Shaping a nanobody against the chemotaxis protein CheX

Our target is the chemotaxis protein CheX from Kineosporia, possibly a single domain of it: MIDPAELAAAQPDLEMLLVEMIASVLGEQAEPTGERLPPAVGLAVSRLVIQDANDGSFLGIEVRAEGTLITTLAATLLGVAEPAPDDMLDVIAELGNIAGGNVKSLLCHNGQLSLPSAQLVFEQSGEAPDAIRAAAGLLGNVMELVVMPLPAADPQTRWPSGSAQHEAEVSSL

The starting binder is this nanobody: QVQLQESGGGLVQAGGSLRLSCAASGNPSSIYVMGWYRQAPGKEREFVAAITWDGSTYYADSVKGRFTISRDNAKNTVYLQMNSLKPEDTAVYYCASNFGGYWGQGTQVTVSS

Here is the predicted structure of the unmutated complex.
Amino acid sequence: MIDPAELAAAQPDLEMLLVEMIASVLGEQAEPTGERLPPAVGLAVSRLVIQDANDGSFLGIEVRAEGTLITTLAATLLGVAEPAPDDMLDVIAELGNIAGGNVKSLLCHNGQLSLPSAQLVFEQSGEAPDAIRAAAGLLGNVMELVVMPLPAADPQTRWPSGSAQHEAEVSSL
Amino acid sequence: QVQLQESGGGLVQAGGSLRLSCAASGNPSSIYVMGWYRQAPGKEREFVAAITWDGSTYYADSVKGRFTISRDNAKNTVYLQMNSLKPEDTAVYYCASNFGGYWGQGTQVTVSS
């Protein structure tokens, strides 16, 4: 798997990847931003892992969107005037899958990508010190792509903690 | 448009309980998430609890085990039962829907030591 210095050097490529995904998949113009998500914001989050074919280590991938942003995108992308929680989770899971495939091609072409999980998160967690963050502004909101090394091969490998949440069970269709 | 009205705030002694209510009107069928947030003087607004349309509940670590969110779909009302209140729970509590797309006016909760 990519070493931490190579991952850190990939940050500009992850920004471009995120902006290009937003343009091609969502049809929206976006710009890289240093803006962080505001406190007390609900998020839709998708998580995937890439397992390195050579050493079995994991690279973690997380796509985060503000809840109001994902609601707007769900309405547009799915053609649903009043999106439900399942619509929002379906959209963030699909974005996670696309971002995961792109990160795999960029950083770990021969790795094996997991299926995405998706959940609503109402309190931001802390980040691993070696995580790389890319963020893009669109429609007055923020979308984030986070990539981090994961030390264990366990599918239950924990993401950085720091928030309380009660996850709804969701699987990607 | 959705309109949210909080009630049930007040003054309580530490260790006591309060129950907040948030009634939704206007177009309540468009609500997928109802939540409670709070803002103490000089601090940023912070998440307290949320409930989604499918009944899943979410809590901040600081209130887990003490607060319970619930809803009554027939009344389009969400409740926050706050037990074992502490002085640090003192804040204006806001009801919000759809991740802050709609906000109530806030209700003051004061917990005296």

Residues are numbered sequentially along each chain, not by an antibody scheme. Every structure and binding outcome here is computed, and none has been measured.

At the start, the binder's V33, F47, A50, Y58 and F99 gather around the target's loop residue F122. Binder Y58 also reaches target L120, Q165 and H166, while F99 touches G42, G67, M88 and L120. Binder Y32, T52 and W53 meet the target's helical P85, and framework D61 sits near the target's like-charged E123. Each trial mutates the baseline, the best design so far.

Trial 1. Imagine the binder with Y32F, T52E and G101H. How would its predicted affinity compare?

Result: Higher, and this becomes the baseline. In CDR1, F32 keeps target P85 and M88 but gives up the tyrosine's other contacts. In CDR2, E52 trades packing on P85 for a hydrogen bond to H166, a suitable partner for a carboxylate. In CDR3, H101 rests on the target's helical T68 and T71, where glycine only grazed T68. The pose also shifts, separating binder D61 from E123 and bringing binder Y37 onto F122, so no one mutation can take the credit.

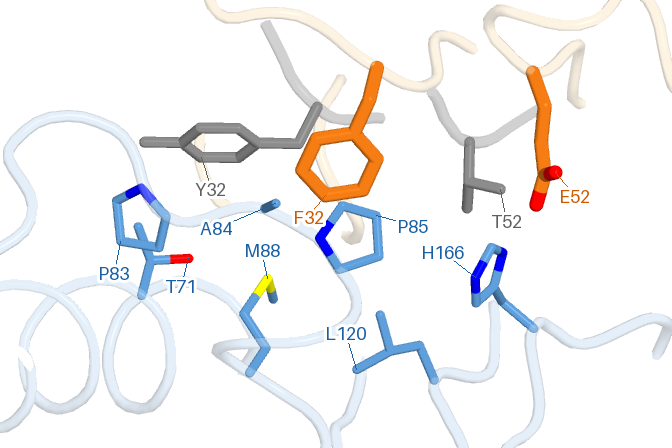
Y32F and T52E near target P85, M88 and H166, with old side chains gray, new ones orange and target residues blue. Here and below, any dashes link polar atoms that lie close in one sampled model; the discussion ignores those that don't recur across predictions.

Trial 2. Would the W53D variant be preferred for engaging the target?

Result: Yes, it is predicted to bind better, and we keep it. In the shifted pose, neither tryptophan nor aspartate at this CDR2 position holds a steady target contact, and the binder's G100 backbone loses a hydrogen bond to target T68. The contacts do not explain the gain.

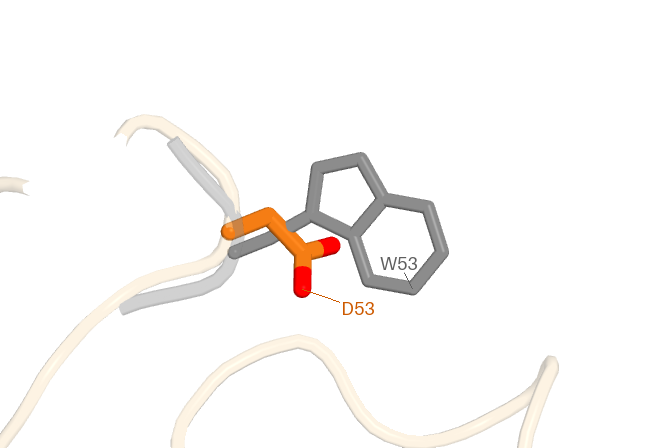
W53D, with no target residue close enough to be drawn.

Trial 3. Is the variant with Y58S and G100S predicted to be the better binder?

Result: Yes, and both mutations carry forward. S58 in CDR2 retains the contact with target F122, drops A164 and hydrogen-bonds to Q165. S100 in CDR3 touches target V41 and bonds to the G42 backbone, where glycine only brushed T68. Small hydroxyl side chains may suit these polar partners, though we cannot separate their contributions.

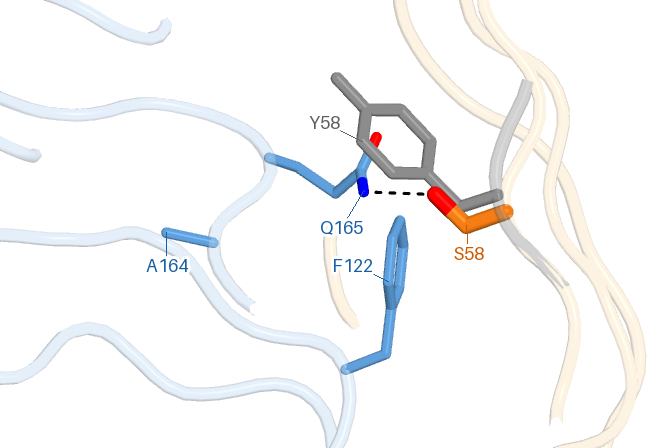
Y58S beside target F122, A164 and Q165.

Trial 4. What is your verdict on S58K: a help, a hindrance, or neither?

Result: Neither, by prediction, so the baseline stays. The longer lysine still lies against target F122 and reaches S163, but gives up the hydrogen bond to Q165. The exchange appears roughly even.

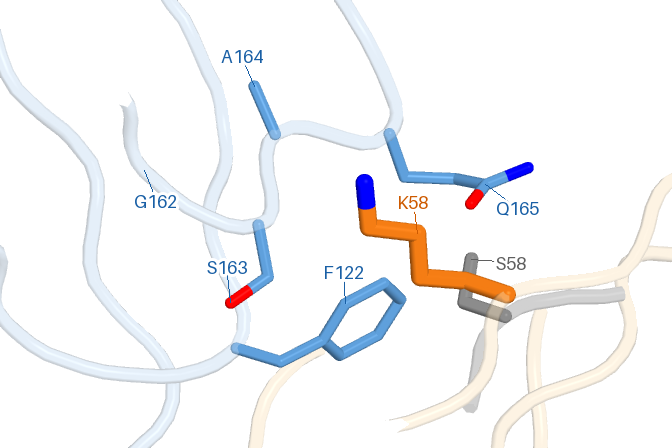
S58K with target F122, S163 and Q165.

Trial 5. What do T57I and S58K together do to predicted affinity?

Result: They leave it about the same, and neither is kept. K58 makes the same exchange as before. Next door, I57 only skims target Q165, where threonine had no steady contact, so the added hydrophobic bulk seems to find little use.

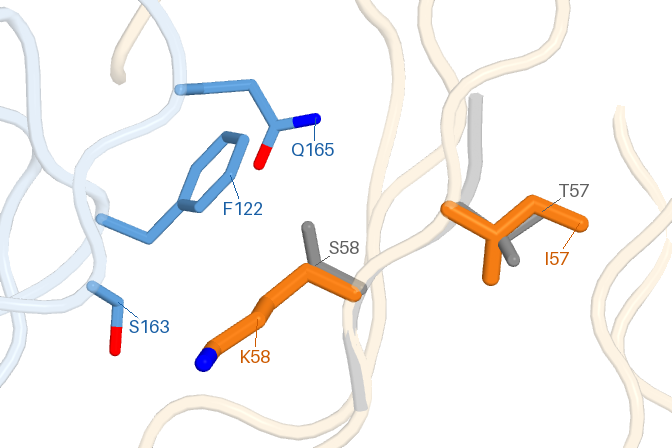
T57I and S58K near target F122, S163 and Q165.

Trial 6. How would you evaluate the combined effect of S58N, S100F and H101G?

Result: Predicted affinity falls sharply. The variant has no reliable docking position, so its contacts cannot be read. It removes side chains that hydrogen-bonded to target Q165, G42 and T68. A phenyl ring may also crowd the G42 loop, but any of the mutations could contribute.

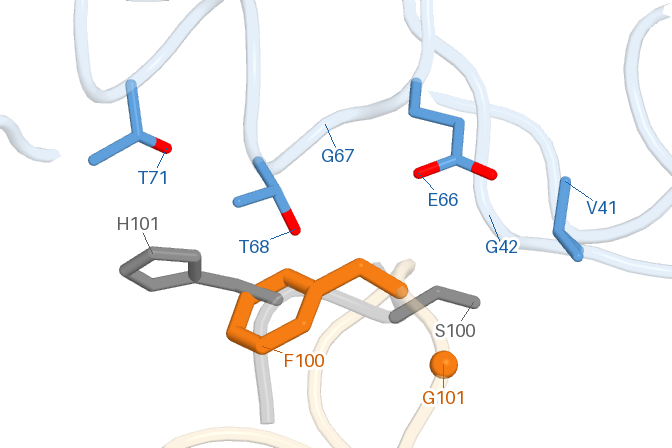
S100F and H101G with target V41, G42, T68 and T71.

Trial 7. Suppose we introduce V33I, E52Y and F99L. Where would predicted affinity stand?

Result: Far below the baseline. I33 touches target F122 just as valine did. Y52 lies on F122 but lacks the glutamate's bond to H166. L99 keeps G42 and L120 and picks up G67, yet loses V121, F122 and H166. Leucine may be unable to span the patch that the flat ring covered, although the change at 52 could matter as much.

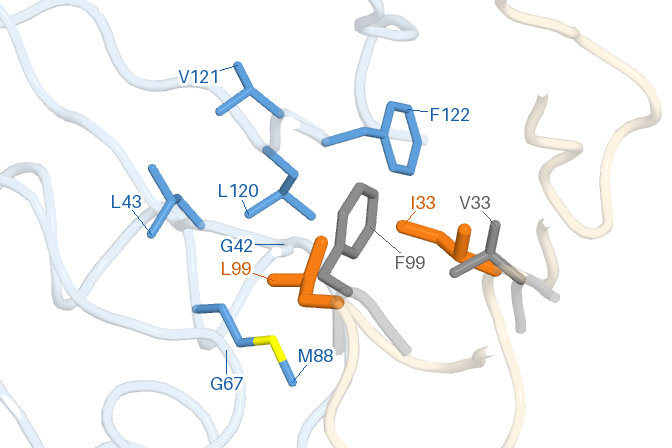
F99L and V33I among target G42, L120, V121 and F122.

Trial 8. Would a variant carrying V33A, M34V and S58K be favored over the baseline?

Result: Yes, it is predicted to bind better and becomes the new baseline. In CDR1, A33 still meets target F122, and V34 just reaches it where methionine had no steady contact. K58 leaves F122, lies along S163 and Q165, and hydrogen-bonds to S163. Binder S56 now bonds to Q165, and E52 settles against F122 as Y37 stops packing there. Since S58K alone was neutral, the CDR1 changes probably matter, perhaps by letting the loops reseat.

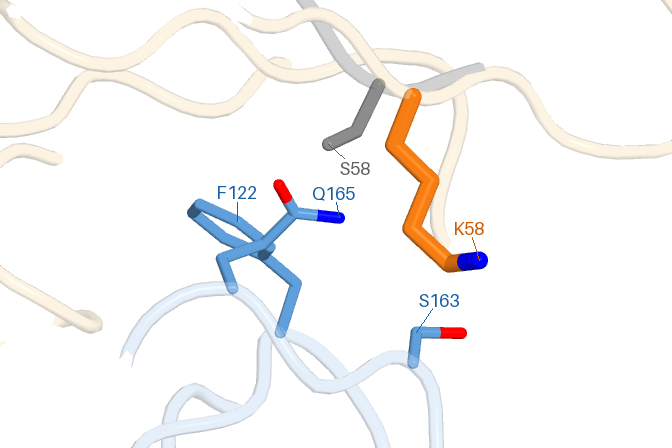
S58K alongside target F122, S163 and Q165.

Trial 9. Do S30T and K58R make a better binder in the model?

Result: No, a comparable one, and the baseline stands. T30 in CDR1 touches target E82 as serine did, and R58 reproduces lysine's contacts with S163 and Q165. These conservative swaps preserve the local chemistry. Binder H101 loses its hydrogen bond to T68 at no evident cost.

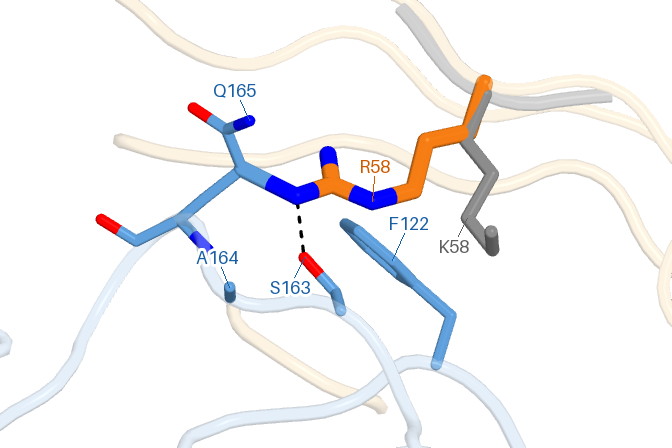
K58R near target S163 and Q165.

Trial 10. Does H101A help binding, hinder it, or do neither?

Result: Neither, in the prediction, and we retain histidine. Alanine keeps the contact with target T71 but loses both the packing and the hydrogen bond at T68. Meanwhile binder F32 gains L120 and H166. Either those contacts compensate, or the T68 bond contributes little.

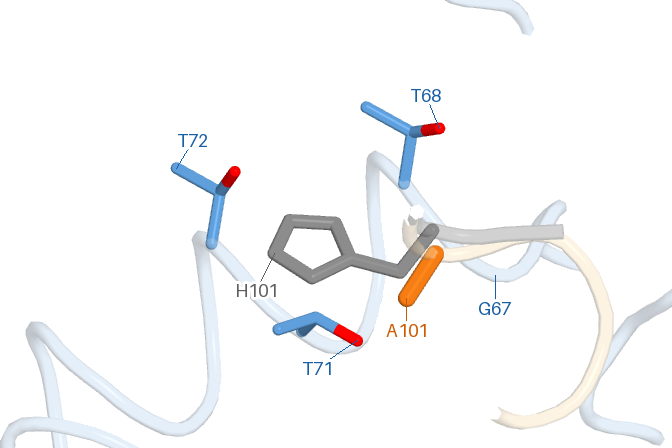
H101A beside target T68 and T71.

Trial 11. What happens to predicted affinity with K58Q, F99R and S100G?

Result: It drops steeply, and no dependable pose emerges. The side chains that bonded to target S163 and G42 are replaced, and a charge takes the place of the ring on L120, V121 and F122. Arginine plausibly suits that greasy patch poorly, but this trial does not isolate it.

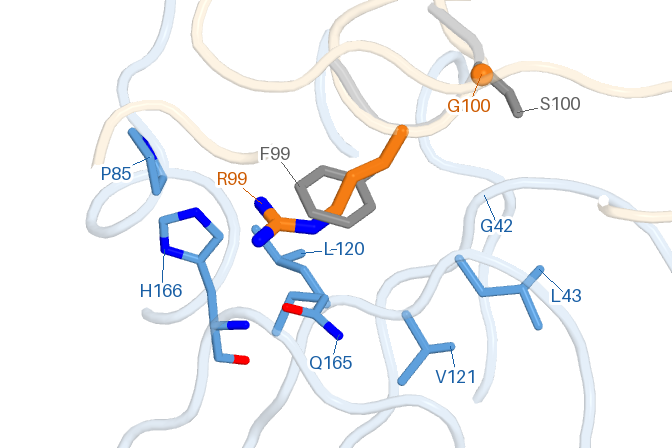
F99R and S100G laid onto the earlier design's pose, near target G42, L120, V121 and H166.

Trial 12. How do you assess S30R, F32I and E52R together?

Result: Computed affinity decreases greatly. R30 makes no steady contact, although the serine it replaces touched the acidic target E82. I32 holds P85 but loses M88. R52 keeps F122 while losing Q165 and the bond to H166, and binder S56 and K58 give up contacts too, despite a new K58 bond to the H166 backbone. Reversing the charge at 52 may unsettle this polar network.

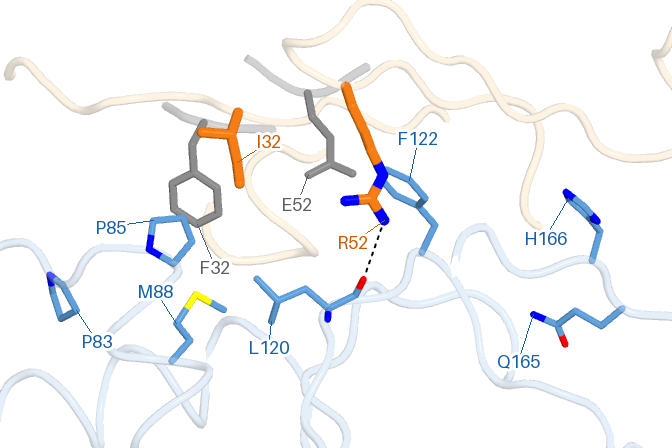
E52R and F32I with target P85, M88, F122, Q165 and H166.

Trial 13. Picture the baseline with S30G, S100E and Y102F. How would it compare?

Result: Its predicted affinity is much lower, with no trustworthy placement on the target. Binder S30 had touched target E82, and Y102 in CDR3 had hydrogen-bonded to it, which the phenylalanine side chain cannot do. Glutamate also puts bulk and charge where serine met the G42 backbone. Either site could be responsible.

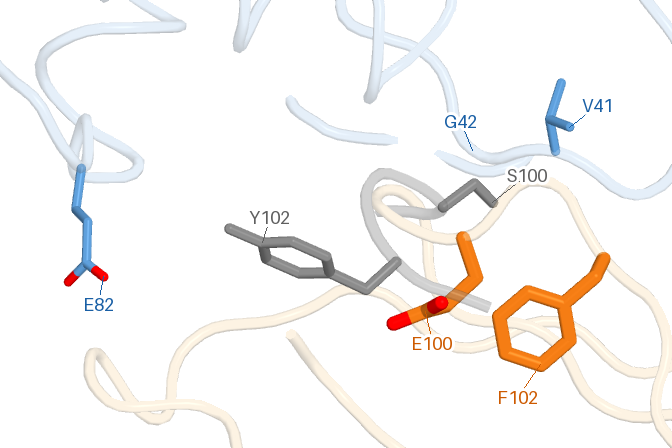
S100E and Y102F near target V41, G42 and E82.

Trial 14. Would you prefer the variant with S29D, S100G and H101A?

Result: No, the baseline is predicted to bind better. Position 29 in CDR1 has no steady contact before or after. G100 gives up the bond to target G42, and its backbone bonds to T68 instead, while A101 retains only T71. Because H101A alone was neutral, losing S100 is a reasonable suspect, though D29 or the combination may be involved.

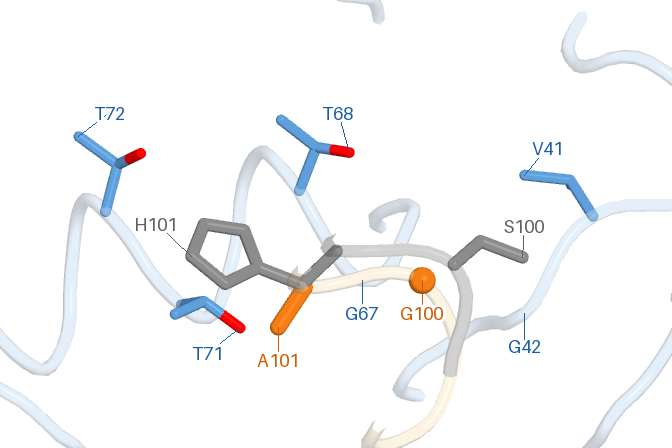
H101A and S100G with target G42, T68 and T71.

Trial 15. Are E52K, K58S and F99N predicted to improve the binder?

Result: No, it is predicted to be far worse and finds no convincing pose. Lysine reverses the charge beside target H166, serine shortens the side chain that reached S163, and asparagine makes the central hydrophobic contact small and polar. We cannot apportion the loss.

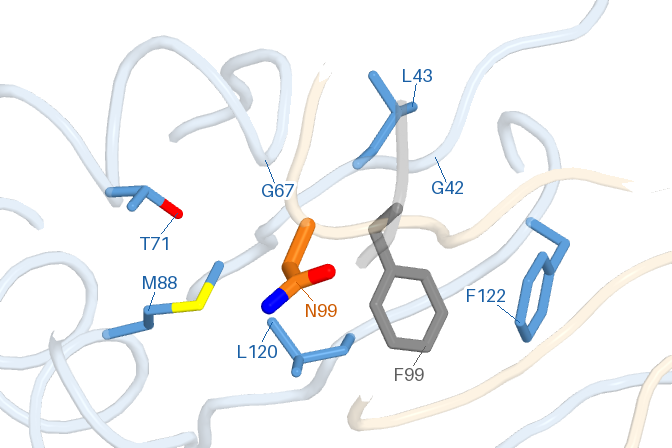
F99N near target G42, L120 and F122.

Trial 16. Is S100K a help, a hindrance, or neither?

Result: A major hindrance to predicted binding, leaving no well-defined pose. Here a single mutation is responsible. Serine hydrogen-bonded to the target's G42 backbone, and the long, charged lysine probably cannot fit there. Limited room would also agree with the variants carrying phenylalanine or glutamate at this position.

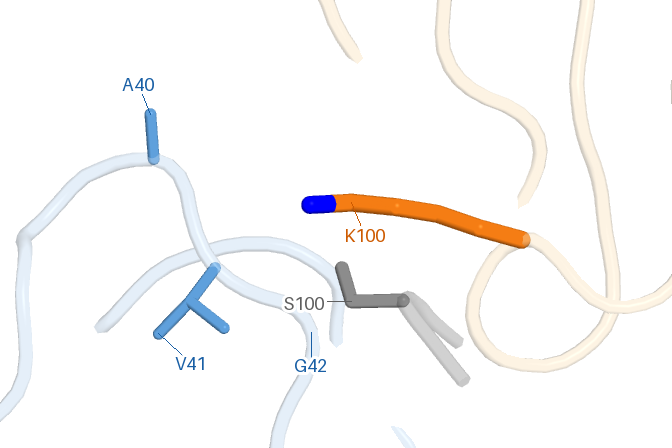
S100K beside target A40, V41 and G42.

The best design overall comes from trial 8 and is predicted to bind far better than the start. It carries Y32F, V33A, M34V, T52E, W53D, Y58K, G100S and G101H: QVQLQESGGGLVQAGGSLRLSCAASGNPSSIFAVGWYRQAPGKEREFVAAIEDDGSTKYADSVKGRFTISRDNAKNTVYLQMNSLKPEDTAVYYCASNFSHYWGQGTQVTVSS

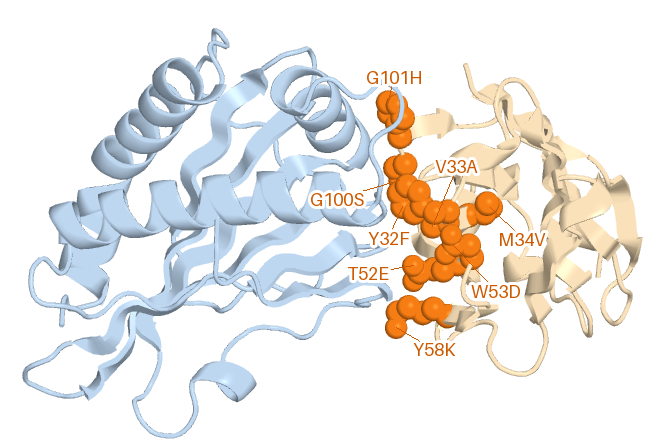
The final complex, with the target pale blue, the binder pale orange and side chains that differ from the start as orange spheres.

So what does CheX want from a binder? The predictions favor a hydrophobic center, with binder F99 spread over target L120, V121 and F122, the small A33 and A50 and aromatic F47 around F122, and F32 on P85 and M88. Around that center they favor polar partners: binder E52 for target H166, S56 for Q165, lysine or arginine at 58 for S163, Y102 for E82, and the small S100 for the G42 backbone. Aspartate is preferred to tryptophan at 53 for reasons the contacts leave open, while 101 accepts histidine or alanine.

The predictions argue against a long or bulky side chain at 100, shown most directly for lysine. They also discourage replacing F99 or E52, though that evidence comes entirely from combined mutations.